Student: What is the target, and where does the binder sit?

Tutor: It is an enoyl-CoA hydratase from Bacillales. A helical minibinder of 91 residues lies across several loops and parts of nearby helices and strands. Every structure and outcome here is computed, with no measurement behind it.

Student: Here is the target: MNHFKFIKFKIEEKVAFLTLNRPPVNILNIEMMNEISEALMSIRKREDLHALVIQAEGKAFSAGAAVEDHMGDKAEPMLHAFHKMFHLLVEIPCPTVAVVEGAALGGGCELAVFCDIVYATERAKFGQPEINLGLFPPVSVAVFPWLTGFNRTMELLLTGETIDAQKACEWGLVNRIVSHEESEAAVEQLLNNLRSKSALALSLTRKAVREAMASSFSASIGKVEQIYFRDLLPSEDAQEGLHSFVEKREPVWKNS

And the starting binder: GTQEMKEFVREVDQAVREFIAVMYQLKGTKPKAEWDRLSKELLKVADEIEPLVKELKARGVSADDPKDVELIEELERKFKELIEVILELVA

Modelled complex:
Amino acid sequence: MNHFKFIKFKIEEKVAFLTLNRPPVNILNIEMMNEISEALMSIRKREDLHALVIQAEGKAFSAGAAVEDHMGDKAEPMLHAFHKMFHLLVEIPCPTVAVVEGAALGGGCELAVFCDIVYATERAKFGQPEINLGLFPPVSVAVFPWLTGFNRTMELLLTGETIDAQKACEWGLVNRIVSHEESEAAVEQLLNNLRSKSALALSLTRKAVREAMASSFSASIGKVEQIYFRDLLPSEDAQEGLHSFVEKREPVWKNS
Amino acid sequence: GTQEMKEFVREVDQAVREFIAVMYQLKGTKPKAEWDRLSKELLKVADEIEPLVKELKARGVSADDPKDVELIEELERKFKELIEVILELVA
């Protein structure tokens, strides 16, 4: 079914492939988020898949969610659509694999590192720059401490700085770095390994691990969203951050 | 046709704002001199695109109007320049 405008989706040899496809840098708008959720819902009850691969067309994985969707009456629908993808990713009955061959920023970073296994090429970069808009990334707040630890989480989220693939791997956000030229072969080797296992055992293993971690995301995301919508987004500085980017000027912080 | 041209104008308008936002988010991901060069180039091309988009919106674009076709072709060329810069920024 290729009725999708912003993704490609196919199932081949017991593996689902979800390919981000909004040129040139896969900025996620609400329609694209809804297409991703639709694809995930179509496989959430499959018992025969051995993996879901999330990958991207073009030179970037994803530059994140559209800044305009953070503004005004779009903010709540956008965050709902964005977080729905993650709730669905928790429910997927097979391992999830991200293949990151370029920049994964903001919501793009969240999507990539939320997967069970992350392969990256040397060209990949990872970052949560939301602080530069006066915001924070709620999914990363909820899960980065489990992935990379408290201090690295605080550095990434408070500075907004981007790290290269080597550091992302050293910091536990990436399982393996592969050359761009050999990425397809390396991923296929991983997929063949997963195909050789019981689909039921893969599904239950993944479920058990994520249940053991459920208190990190499922228990915390609602509290994080309350801080975001009640305290952060309506603040003068968050509004200044958003407007300053639209107006092509540096933000002037008032710390309120 | 006419509908395709109108959609392209809307897509470019949206993309310019998205690319500027991404550009600012990428500060610090490259050496300062390189980011400074690329950001200035992106903003320059964006400034060249904005009046074309404004004019095309005001005219109500028609595939039958040779002036509108000419403006669309110029917009396409400028948008290709913008895409090349954003791709270099994210590389």

The first round is E18F+A21M, in helix 1. Binder E18 forms a salt bridge with target R22 and touches I27, while A21 meets target V67. Would this variant bind less well?

Tutor: No, it is predicted to bind about as well, so the start stays. The binder shifts, with F18 against target I27, A63, G64 and V67, and M21 reaching target L133. Extra packing may offset the lost salt bridge.

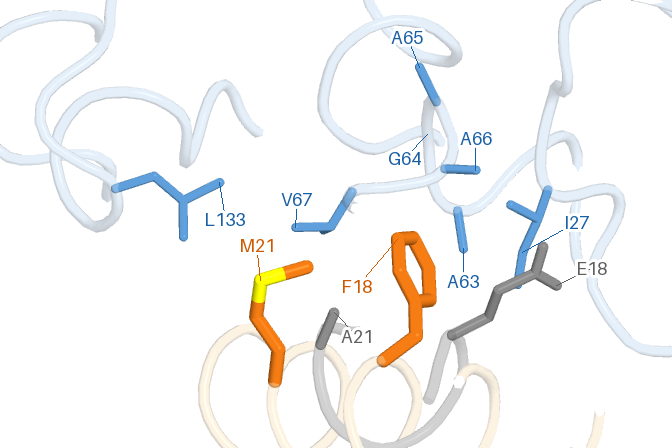
E18F+A21M, with old side chains gray, new ones orange and target residues blue, including I27, A63, V67 and L133. Here and below, any dashes link polar atoms that lie close in one sampled model; the discussion ignores those that don't recur across predictions.

Student: What's the verdict on A15Q? This helix 1 alanine has no lasting contact with the target.

Tutor: Favourable: predicted binding improves greatly, making this the best design so far. Q15 lies against target R22 and hydrogen bonds to the backbone of target P23. Binder E11 and Q14 also engage that arginine, so glutamine seems to organise a polar network.

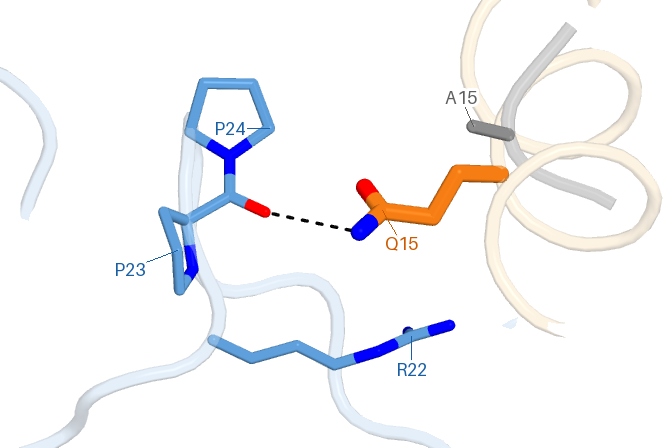
A15Q beside target R22, P23 and P24.

Student: What does V22S do? This helix 1 valine rests on target A63.

Tutor: Decline, and the predicted drop is large. Serine only grazes target I27 and V67, while binder E11, Q14 and Q15 lose contacts with target R22. The valine, which we keep, probably seats the helix through nonpolar packing.

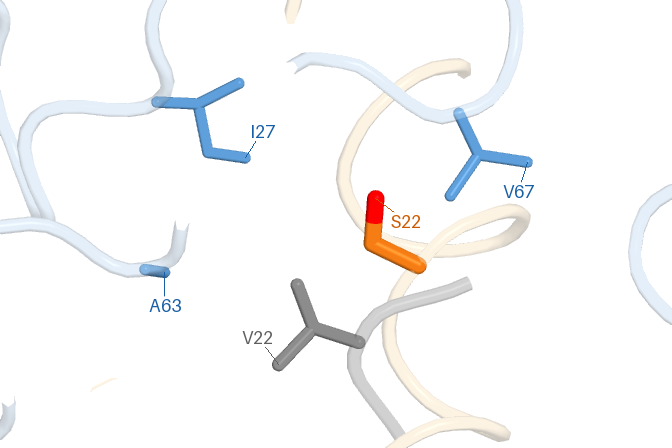
V22S with target I27, A63 and V67.

Student: In helix 3, L87 touches target P24. Would L87F bind less well than the best design so far?

Tutor: Yes, it is expected to. Phenylalanine reaches target P24, V25 and K59, but binder Q14 loses its hydrogen bond to target R22, and V90 leaves target A103. The larger ring may disturb the surrounding fit.

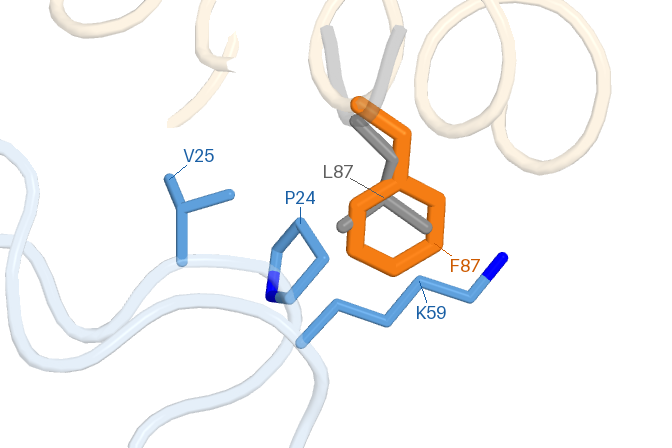
L87F near target P24, V25 and K59.

Student: How does E11L fare? E11, in helix 1, pairs with target R22.

Tutor: Unfavourably, with weaker predicted binding. Leucine finds no steady partner, and binder Q14 and Q15 also lose contacts with the arginine. The glutamate's charge likely helps hold that network together.

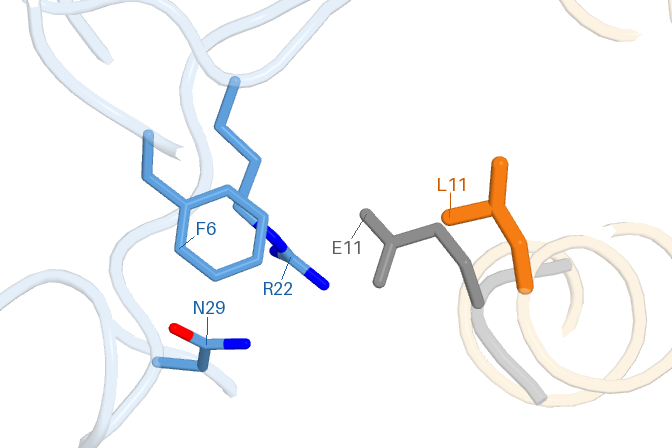
E11L with target F6, R22 and N29.

Student: Give me a verdict on R17N. This helix 1 arginine forms a salt bridge with target E68 and leans on target F245.

Tutor: Unchanged, by prediction, so it isn't adopted. Asparagine just brushes E68, while binder Q14 gains a hydrogen bond to target N29 and V22 meets target I27. Either the bridge adds little or these gains compensate.

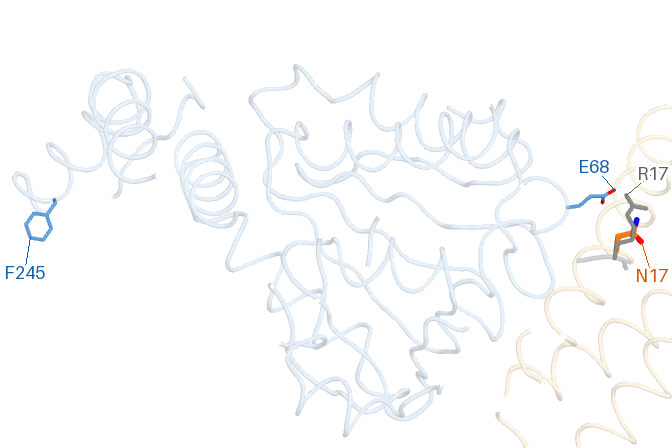
R17N beside target E68 and F245.

Student: L26, also in helix 1, sits against target L105. Would L26I weaken binding?

Tutor: Yes, in the prediction. Isoleucine scarcely reaches L105, and binder Y24 loses a hydrogen bond to the backbone of target R249. The two side chains are equal in size, so branching closer to the backbone probably fits less well.

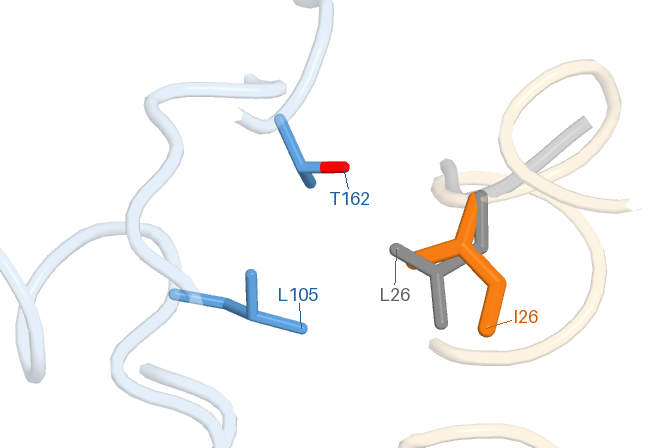
L26I with target L105 and T162.

Student: What's the verdict on E50R, in helix 2, where the glutamate pairs with target K248?

Tutor: Neutral. Computed binding is about the same, and E50 stays. Arginine puts a positive charge near the lysine, and binder Y24 loses its hold on target R249, so the contacts don't readily explain this tolerance.

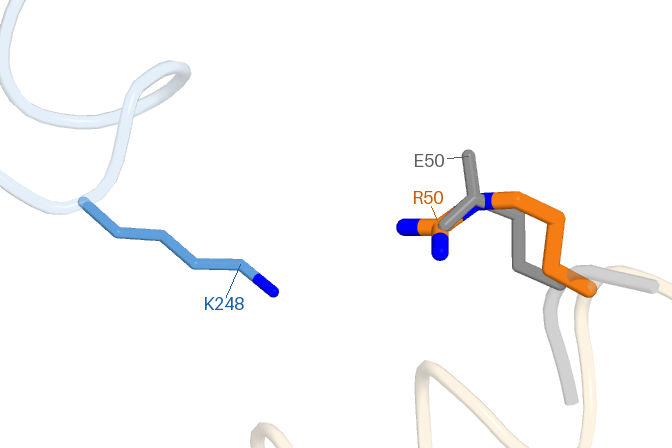
E50R next to target K248.

Student: Sum up Q15E+K27Y. Q15 touches target R22 and the P23 backbone, and K27, in a binder loop, forms a salt bridge with target E250.

Tutor: Decline, predicted to be steep. E15 pairs with target R22, but binder E11, Q14 and E18 lose their bonds to it, Y27 has no stable contact, and the binder moves. Another acid may compete for the arginine, though either mutation could be responsible.

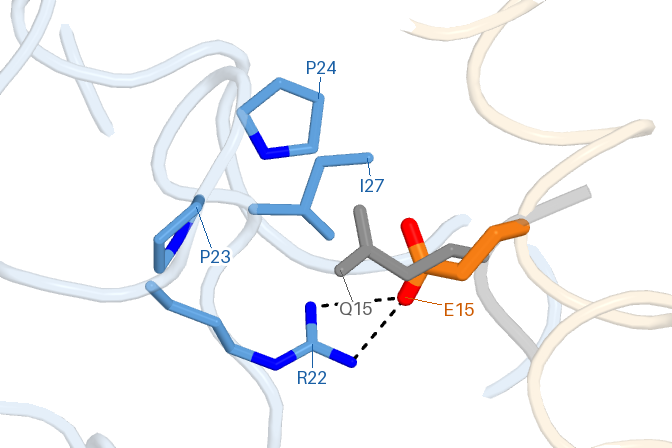
Q15E among target R22, P23, P24 and I27.

Student: Y24, in helix 1, lies along target K248, R249 and E250, hydrogen bonding to the backbone of the first two. Would Y24W bind less well?

Tutor: No, about as well in the model, and we keep tyrosine. Tryptophan gives up the hydrogen bonds but still covers R249 and E250, suggesting that a broad aromatic surface can suffice.

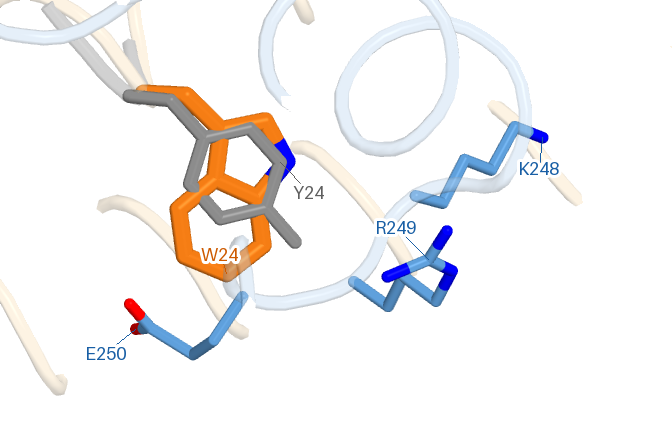
Y24W alongside target K248, R249 and E250.

Student: How do you judge I20W+Q25T, both in helix 1? I20 touches target K248. Q25 contacts target P129 and L133, with a backbone hydrogen bond to N132.

Tutor: Unfavourable, with weaker binding expected. W20 makes no lasting contact, T25 keeps only target P129, and binder Y24 loses contacts with target K248 and R249. Lost packing is a plausible cause, but the two mutations can't be separated.

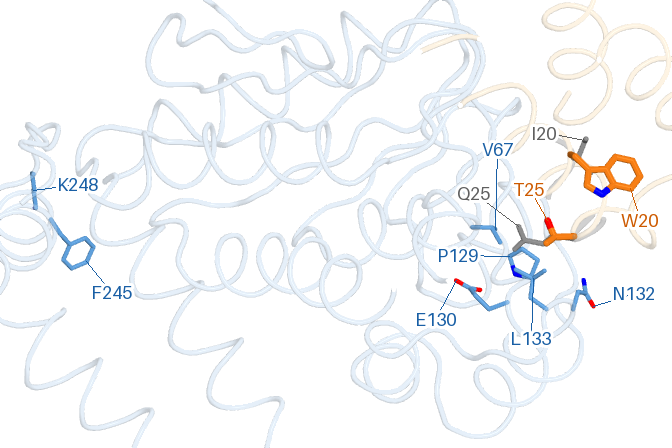
I20W+Q25T with target residues including P129, N132, L133 and K248.

Student: A verdict on T29D+S62T? Both are in binder loops, where T29 touches target T162 and S62 has no steady partner.

Tutor: Improvement in predicted binding, so both carry forward. D29 forms a salt bridge with target K125 and a hydrogen bond to T162, and the backbone of binder V90 also bonds to that lysine. Binder T62 still lacks a partner, so aspartate is the likelier contributor, though neither is tested alone.

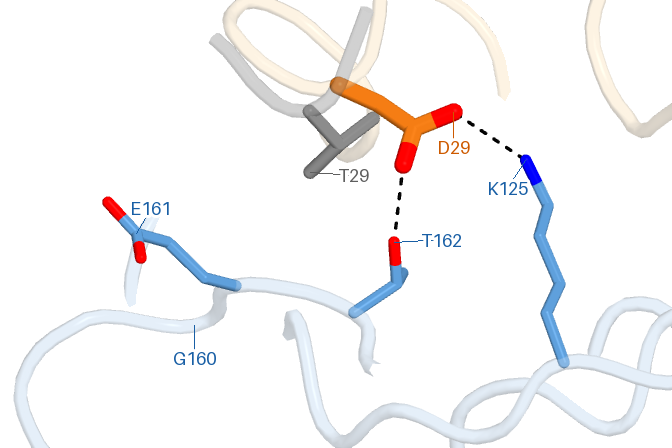
T29D near target K125, G160, E161 and T162.

Student: Binder E18 pairs with target R22 and touches I27 and A66. Would E18L bind less well than the best design so far?

Tutor: Yes, far less well by prediction. Leucine keeps the packing but loses the salt bridge, and binder E50 parts from target K248. Charge seems valuable here, although E18F+A21M manages without it in the starting design, perhaps through wider packing in a shifted pose.

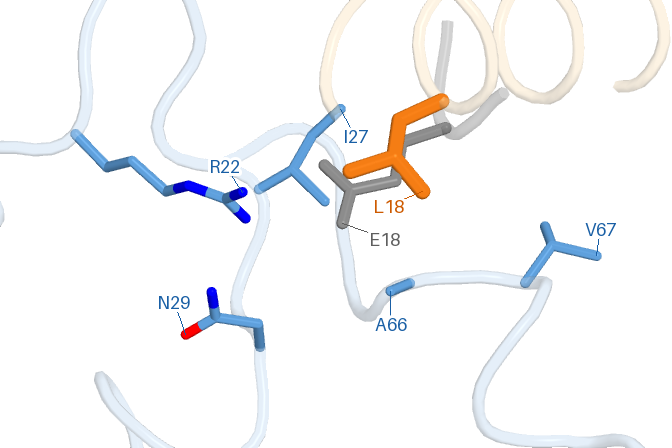
E18L with target R22, I27, N29, A66 and V67.

Student: What's the verdict on D29F, which replaces the loop aspartate bonded to target K125 and T162?

Tutor: Unfavourable, with much weaker modelled binding. The ring lies against target K125, T162, I163 and D164, but the binder shifts and its Q15 leaves target R22 and P23. Accommodating that bulk apparently costs polar contacts both here and farther away.

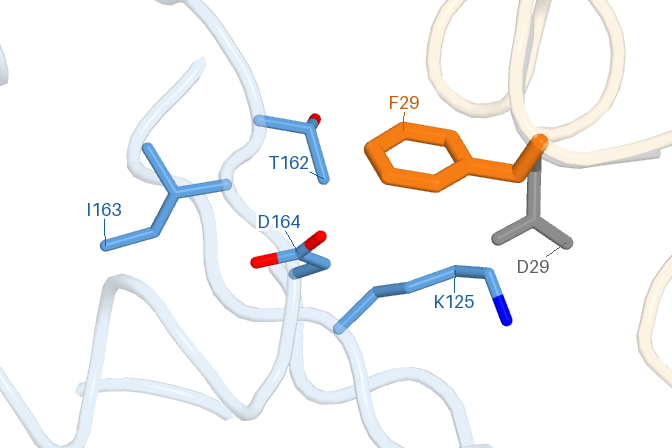
D29F with target K125, T162, I163 and D164, the old binder laid onto the new pose.

Student: Describe Y24E. The binder's tyrosine now touches target F245 as well as K248, R249 and E250.

Tutor: Decline, and a large one is predicted. Glutamate holds no steady contact, and the binder changes position. Since tryptophan is tolerated, losing the ring probably matters, and a negative charge may be unwelcome near target E250.

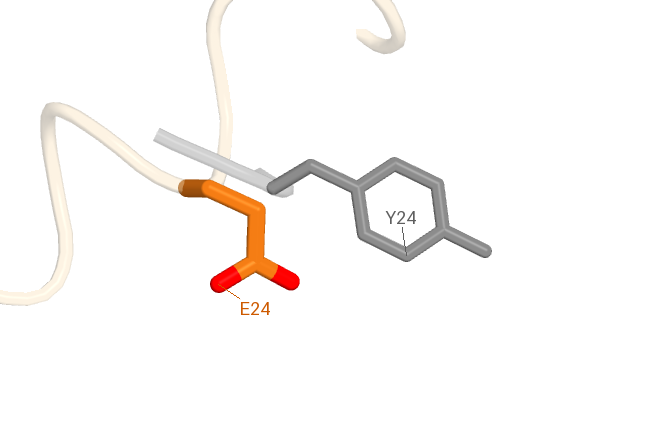
Y24E, with the old binder laid onto the new pose and no target residue close enough to draw.

Student: I83, in helix 3, rests on target P24. Would I83S bind less well?

Tutor: No, it is predicted to bind better, and it carries forward. Serine still touches P24, while binder L87 gains target V25 and E11 gains target F6. A smaller side chain may let the helices settle more snugly.

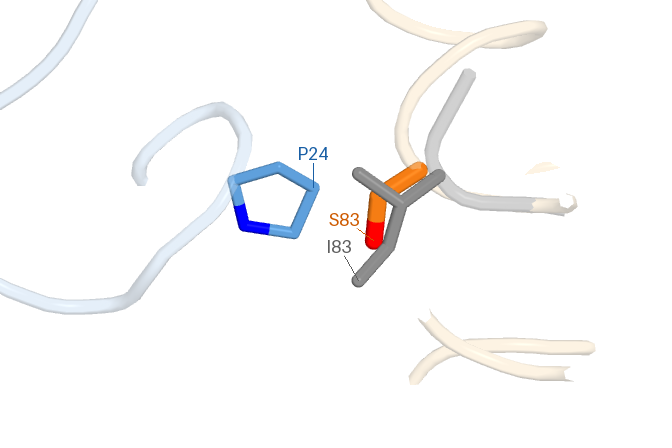
I83S beside target P24.

Student: And the verdict on D47N? This helix 2 aspartate forms a salt bridge with target K248.

Tutor: Neutral. Expected binding is essentially unchanged, so aspartate stays. Asparagine hydrogen bonds to the same lysine, which may be an adequate substitute.

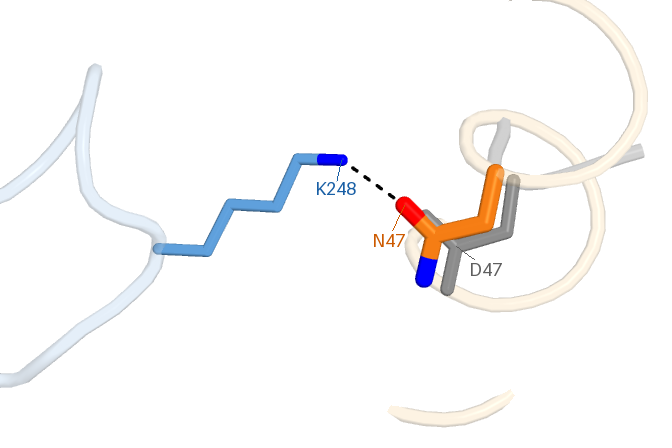
D47N next to target K248.

Student: Which design ranks best overall?

Tutor: The one with A15Q+T29D+S62T+I83S. It is predicted to bind far better than the start, with a confidently modelled interface. Its sequence is: GTQEMKEFVREVDQQVREFIAVMYQLKGDKPKAEWDRLSKELLKVADEIEPLVKELKARGVTADDPKDVELIEELERKFKELSEVILELVA

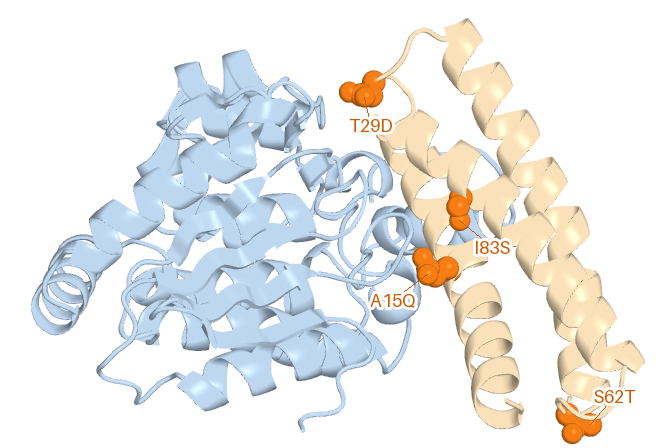
The whole final complex, with the target pale blue, the binder pale orange and side chains that differ from the start as orange spheres.

Student: So what does this target want from a binder?

Tutor: The predictions favour a first helix that surrounds target R22 with polar partners: glutamates at binder positions 11 and 18, and glutamine at 15, which also reaches the target backbone. Farther along, they favour valine at 22 against target I27 and A63, leucine at 26 against target L105, and an aromatic ring at 24 along the target loop from K248 to E250.

Elsewhere, they lean towards aspartate at binder position 29, facing target K125 and T162, and modest bulk over target P24, with serine at 83 and leucine at 87. The salt bridges from binder positions 17, 47 and 50 each appear dispensable when changed singly. The predictions argue against leucine at 11 or 18, serine at 22, glutamate at 24, isoleucine at 26, and phenylalanine at 29 or 87, where touching more of the target comes with losses elsewhere.